A binder at this site must cover apolar side chains on helices and loops while accommodating the acidic groups among them, since burying a carboxylate without a partner costs energy. The target is a putative integron gene cassette protein from bacteria, and the binder is a nanobody. Every structure and change in binding described here is a computed prediction, not a measurement.

Target sequence: MQNNDGIGLMNDTKWDELRIAMYEYPQTLMWRTKDIENGYISEWDAEWYYHFRPSLNSYKTIEWVEILIDDEQTKQEIIKILKKIHVPGEVEETIIRVYGYAKDKYVDYI

Starting nanobody: QVQLVESGGGLVQAGGSLRLSCAASGFTDRILSMHWYRQAPGKEREWVAAISLSLGLIHYADSVKGRFTISRDNAKNTVYLQMNSLKPEDTAVYYCNVRTLSPSRDFYEYWGQGTQVTVSA

In silico complex, binder last:
Amino acid sequence: MQNNDGIGLMNDTKWDELRIAMYEYPQTLMWRTKDIENGYISEWDAEWYYHFRPSLNSYKTIEWVEILIDDEQTKQEIIKILKKIHVPGEVEETIIRVYGYAKDKYVDYI
Amino acid sequence: QVQLVESGGGLVQAGGSLRLSCAASGFTDRILSMHWYRQAPGKEREWVAAISLSLGLIHYADSVKGRFTISRDNAKNTVYLQMNSLKPEDTAVYYCNVRTLSPSRDFYEYWGQGTQVTVSA
């Protein structure tokens, strides 16, 4: 059964590493997700342990997660963390986006 | 059993210094980070500083940057908060907070009982 039109770019281990790193990060970071199956974009959320398991399917429904970054020091530290995990994504001015799936575009590693 | 014991609080004049300690014992889970929080009378508990052990990061709240320094002694499993240039606004109960990851990937959070810091004008 094909419920998405993208190529999976993440596995559960990398999602767990990201979740643990964001939880460990000294300041609370806001996140939101886009659902690959229905396109829903969540509200911004600060709860990485209880809420960053967005469905009964674990991480499978995450098309992407956006992490809100509001200063340059934080941005550079998060980039270093995400490079170490080796995640596909994009760095923008006030967010970093990590892709669970590539939908009709190439996504490079951060 | 897990214990967090803060010490080093007291009464000090504005401009003075104190060094807080938090001795951690009995932890079997992986310690992710160690934090200091504070709570002034009638206010919500606020975050002060953190040291992230596996990420190798140290962060401070804006209100204490340049005045407070967090550090850790790995051999003693103790975290410190060196507080310089103290202000009356720093008066609070200071709490040690430790966050862990269990082998089953559960996060846990532990709090000490707190130590009083009073800064007189």

Numbering runs sequentially along each chain and follows no antibody scheme. Each variant is built on, and compared with, the best design so far, called the template. Edits always refer to the binder.

The first variant makes L55A and L57I in CDR2. Binder L55 packs against target E24, Y25 and I81, and binder L57 against target Y25, P26 and E77. For this binder, the pair is predicted to hinder binding greatly. No reliable pose emerges, perhaps because alanine leaves apolar surface uncovered or isoleucine branches too near the backbone.

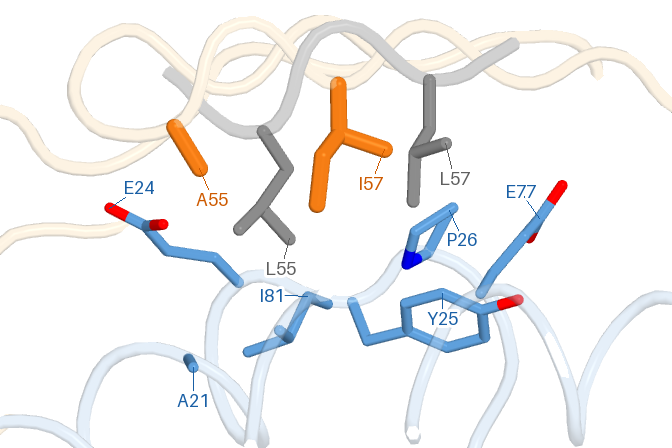
L55A and L57I beside target E24, Y25, P26 and I81, with old side chains gray, new ones orange and target residues blue. Each close-up shows one of several predicted models, with close polar atoms joined by dashes; some don't hold up in repeat predictions, and the text doesn't count them.

Next, L57K accompanies F107L, which replaces a CDR3 ring lying against target R19, I20, Y23 and Y49. Once these edits are made, the modelled interaction is severely undermined and the pose uncertain. Lysine could in principle pair with target E77, but may bring charge onto an apolar patch.

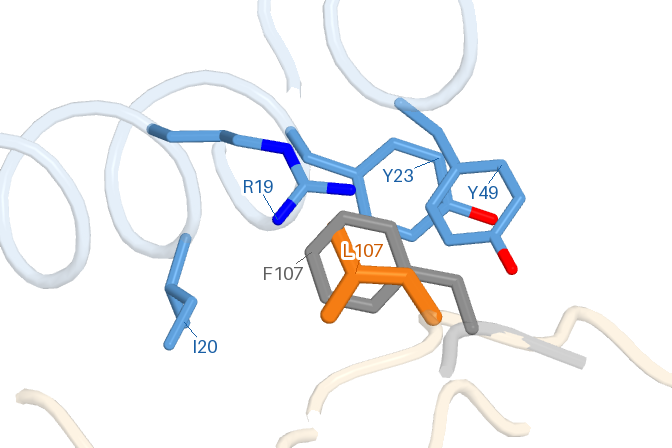
F107L beside target R19, I20, Y23 and Y49.

L32D and L101Y replace leucines that touch target Y23 and E24 from CDR1 and target I20 from CDR3, respectively. The predicted affinity falls far short of the template's. No dependable contacts remain to inspect, though aspartate beside target E24 would invite repulsion.

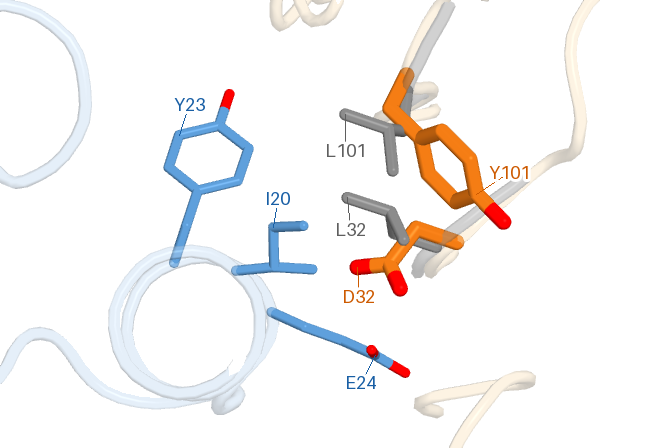
L32D and L101Y, laid onto the template pose, with target I20, Y23 and E24.

R30H alters a residue that only grazes target E24, while F107W enlarges the ring against target I20 and Y23. This binder is a much weaker predicted hit, with no settled placement. The indole may be too bulky, or the lost positive charge may matter.

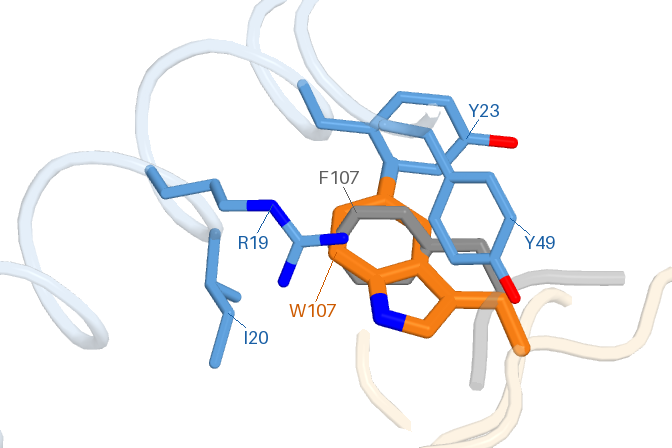
F107W beside target R19, I20, Y23 and Y49.

S33A and S54Q change two serines: the first brushes target E24, and the second hydrogen-bonds to it through backbone and side chain. Together they are predicted to help binding, and both enter the template. Binder A33 remains marginal, while Q54 keeps the backbone bond and packs against the glutamate. Elsewhere, binder R105 gains a salt bridge to target D16. The added packing and ion pair may explain the gain, but neither edit can be credited alone.

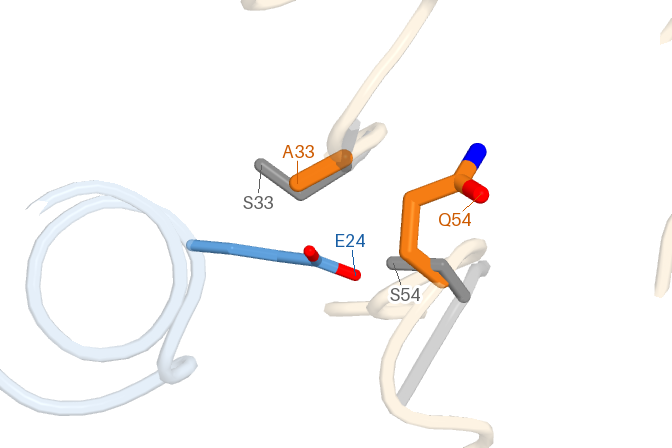
S33A and S54Q around target E24.

A33I enlarges that marginal residue near target E24, and L55F replaces a leucine now nestled among target A21, E24, Y25 and I81. With both in place, the computed interaction is badly weakened and no clear pose forms. Either larger side chain could crowd the interface.

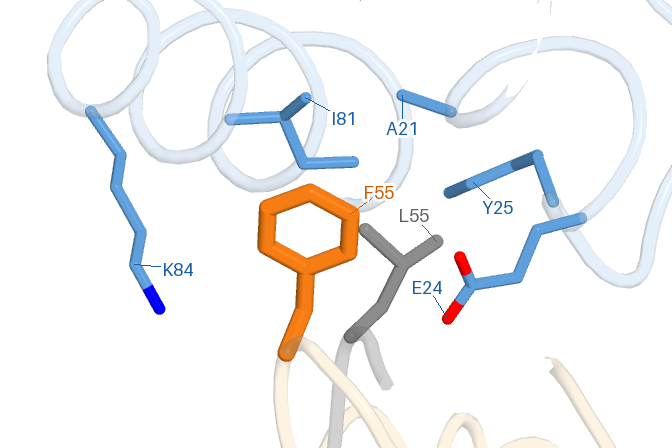
L55F beside target A21, E24, Y25, I81 and K84.

L55V shortens the same leucine, and F107Y adds a hydroxyl to the ring contacting target I20, Y23 and Y49. The expected affinity trails the template's by a wide margin. The pose is unresolved; valine may not reach target I81, or the hydroxyl may lack a partner.

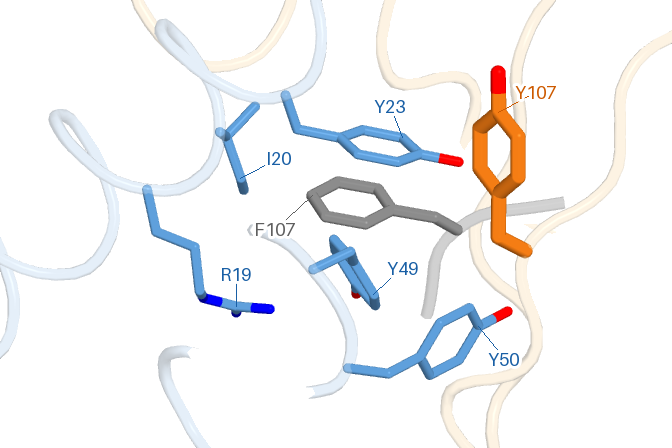
F107Y beside target R19, I20, Y23, Y49 and Y50.

L57V trims the leucine on target Y25, P26 and E77, while F107N removes the ring from target Y23 and its neighbours. The result is a weaker predicted hit. Binder V57 touches only target P26, and N107 finds no stable contact. Binder S102 and R105 gain backbone hydrogen bonds to target Y49 and Y50, respectively, but binder H59 loses its bond to target Q27, and packing on target P26 and D16 diminishes. The new bonds apparently cannot repay these losses.

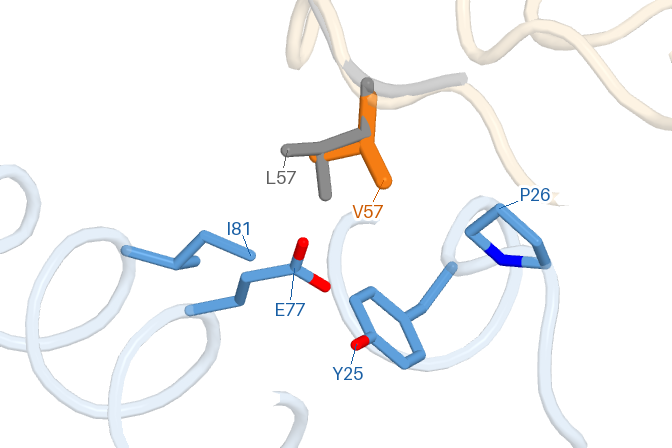
L57V beside target Y25, P26, E77 and I81.

S52A removes a hydroxyl beside target E24 and P26, and F107A removes the ring against target R19, I20, Y23 and Y49. In the model, these edits help binding, and the template takes up both. Binder A52 retains the serine's packing. Binder A107 touches target Y23 and Y49 and makes a backbone hydrogen bond to target Y50, while binder L101 and the R105 backbone newly engage target Y49. A small apolar residue may let CDR3 settle closer, although S52A could also contribute.

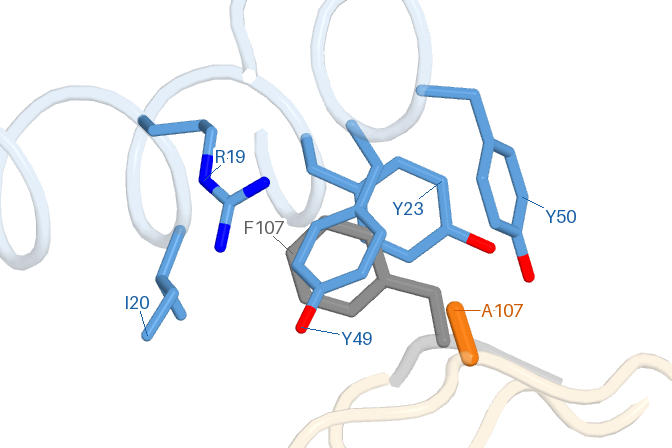
F107A beside target R19, I20, Y23, Y49 and Y50.

L55F, at the leucine against target Y25 and I81, now joins A107E, at the alanine against target Y23 and Y49. Once they are introduced, the predicted interaction is greatly undermined, with no trustworthy pose. Ring bulk and a carboxylate confined among tyrosines are both plausible causes.

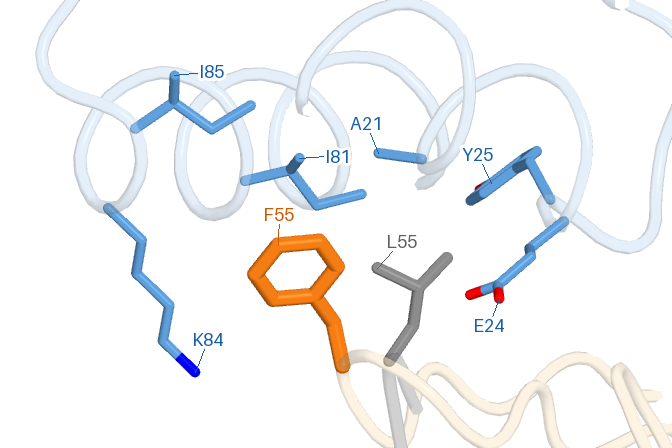
L55F beside target A21, E24, Y25, I81 and I85.

Another variant pairs L55F, again facing target Y25 and I81, with L101W, whose leucine packs on target I20 and Y49. Its computed affinity lies far below the template's. Docking is uncertain, possibly because rigid rings fit poorly where leucines sat.

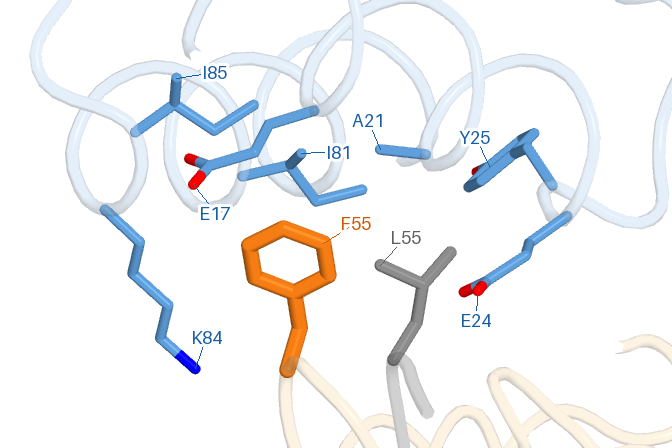
L55F beside target E17, A21, E24, Y25 and I81.

R30E reverses a charge now at the fringe of target I20, and L32F enlarges a leucine on target I20, Y23 and E24. This binder is a far weaker predicted hit, without a convincing pose. The acidic site may repel glutamate, or the ring may clash.

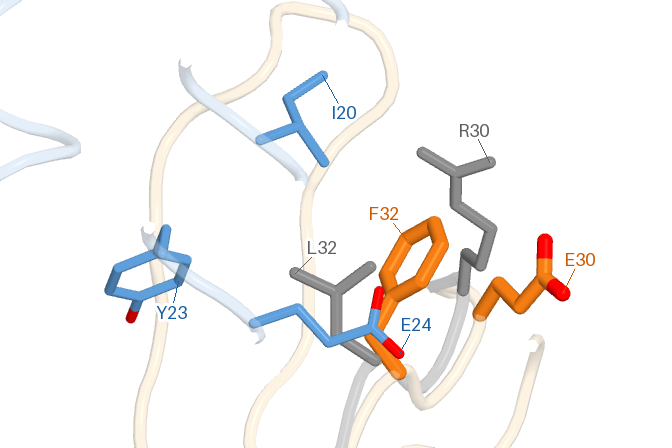
R30E and L32F, laid onto the template pose, with target I20, Y23 and E24.

L55I reshapes the leucine against target A21, Y25 and I81. H59T replaces a histidine that packs on target Y25 and P26 and hydrogen-bonds to target Q27 and E77. The combination is expected to hinder binding severely, and its pose is undefined. Threonine is probably too short to keep those bonds, and isoleucine's branching may also fit poorly.

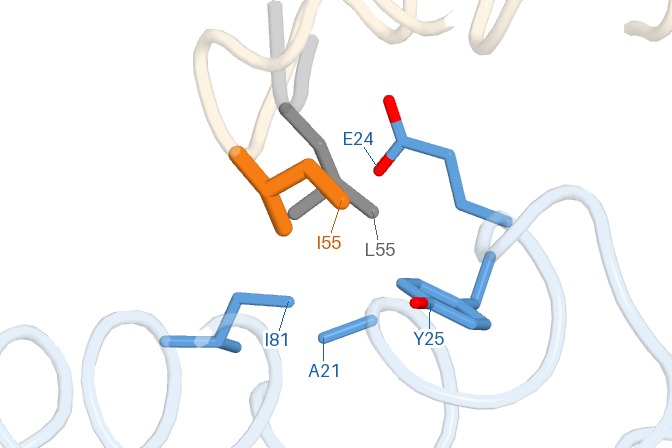
L55I beside target A21, E24, Y25 and I81.

L57M and H59Q change neighbours that share target Y25, P26 and E77. After these edits, the modelled interaction is much poorer and the placement doubtful. Both replacements keep some of the original chemistry, but their flexibility may cost a close fit.

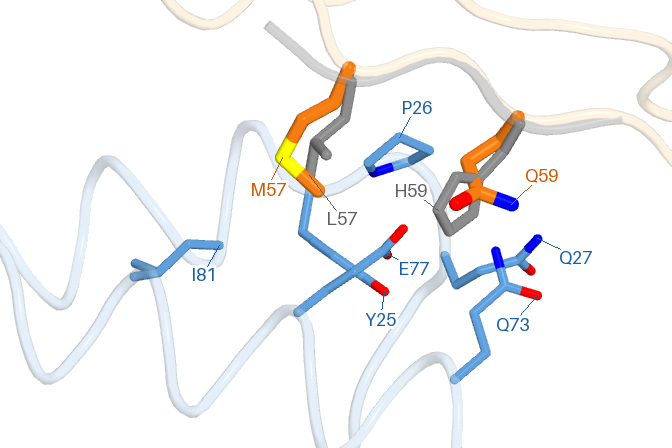
L57M and H59Q, laid onto the template pose, with target Y25, P26, Q27 and E77.

L57Y replaces the leucine over target Y25 and P26, and D106Y an aspartate now scarcely touching target Y49. The predicted affinity trails the template's badly. No firm pose identifies the cause, though either ring might obstruct close approach.

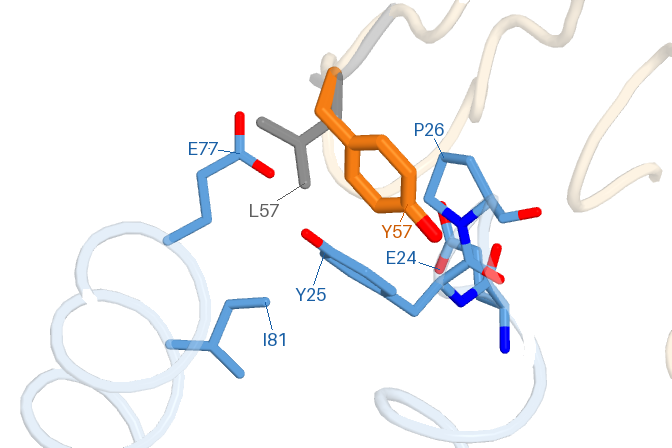
L57Y, laid onto the template pose, with target E24, Y25, P26, E77 and I81.

H35W enlarges a residue just reaching target P26, and Q54H replaces the glutamine against target E24. This variant is a much weaker predicted hit, and its pose shifts. Binder W35 packs on target E24 and P26, H54 reaches target E17 and I20, and L55 engages target K84 and I85. However, binder A52 leaves target P26, L53 loses its backbone bond to target E24, and L55 stops packing on that glutamate. The added bulk seems to displace CDR2, so new contacts come at the expense of better ones.

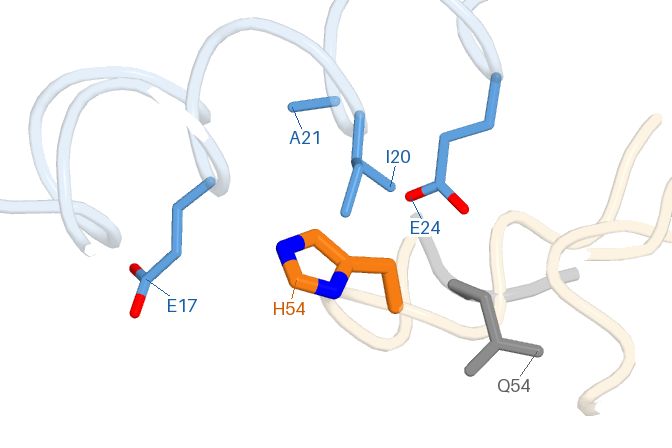
Q54H beside target E17, I20, A21 and E24.

L57S shrinks the leucine on target Y25 and P26, while A107I enlarges the alanine on target Y23 and Y49. For this binder, the computed effect is a large loss of binding, with no reliable pose. Serine may cover too little, and isoleucine may push CDR3 away.

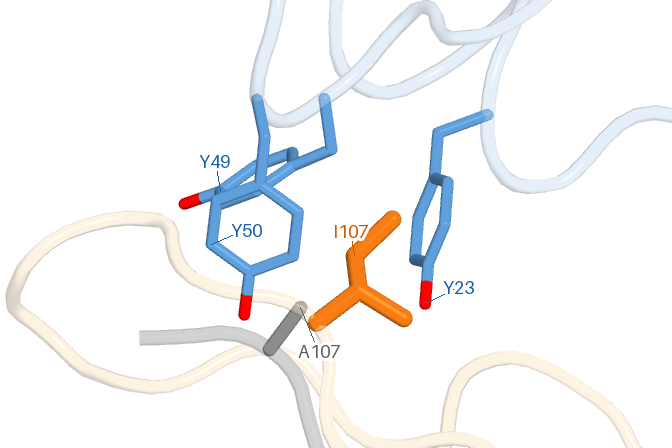
A107I, laid onto the template pose, with target Y23, Y49 and Y50.

A50M extends an alanine resting on target P26, and L101I rebranches the leucine on target I20 and Y49. Once both are made, the predicted interaction is sharply weakened and the pose indeterminate. There may be little room above the proline, though isoleucine's shape could also be responsible.

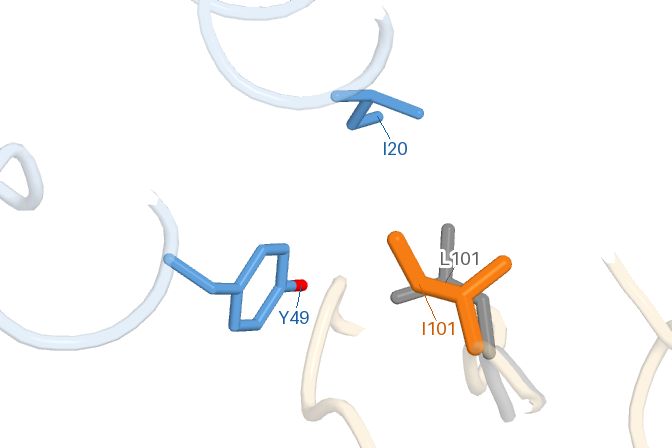
L101I, laid onto the template pose, with target I20 and Y49.

A50L and L57V enlarge one residue and shorten another, both touching target P26. The expected affinity is far below the template's, and no credible pose results. L57V allowed a pose earlier, which suggests crowding by A50L, although the backgrounds differ.

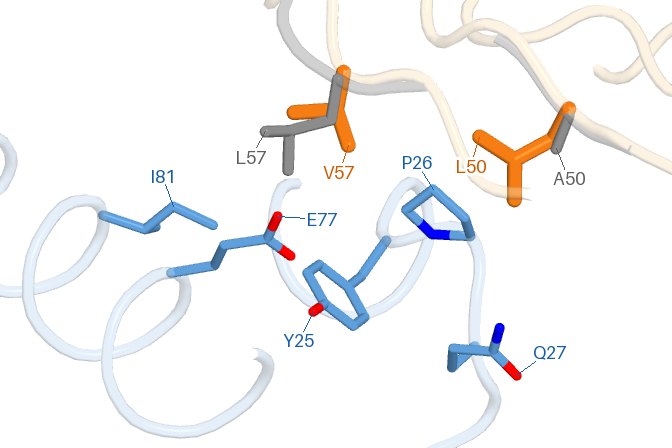
A50L and L57V, laid onto the template pose, with target Y25, P26, Q27, E77 and I81.

The best design overall carries S33A, S52A, S54Q and F107A. It is predicted to bind far better than the start, with a confidently modelled interface.

Final nanobody: QVQLVESGGGLVQAGGSLRLSCAASGFTDRILAMHWYRQAPGKEREWVAAIALQLGLIHYADSVKGRFTISRDNAKNTVYLQMNSLKPEDTAVYYCNVRTLSPSRDAYEYWGQGTQVTVSA

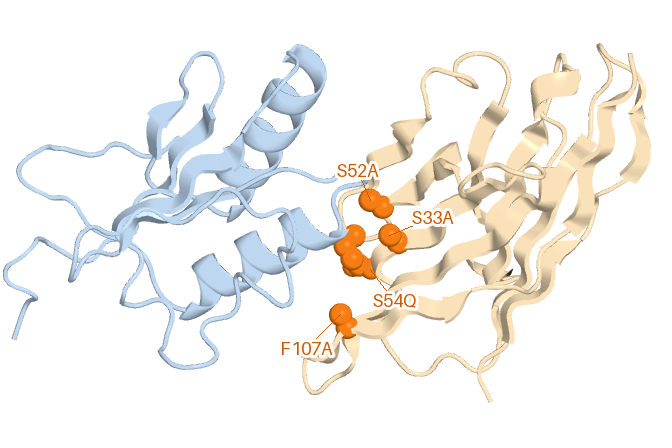
The final complex, with the target pale blue, the binder pale orange and side chains differing from the start as orange spheres.

The predictions favor a closely fitted CDR2 around target E24, Y25 and P26. On the binder, that means leucines at 55 and 57, alanines at 50 and 52, glutamine at 54, and histidine at 59 to bond with target Q27 and E77. The backbone of binder residues 53 to 55 supplies hydrogen bonds to target E24. Across the site, they favor binder L32 and L101 against target I20, R99 against target Y23, R105 paired with target D16, and alanine at 107 beside target Y23, Y49 and Y50.

They disfavor added aromatic bulk, new acidic side chains and even conservative replacement of the contacting leucines. Because every variant pairs two edits, these preferences are inferences about combinations, and no single position's requirement is established alone.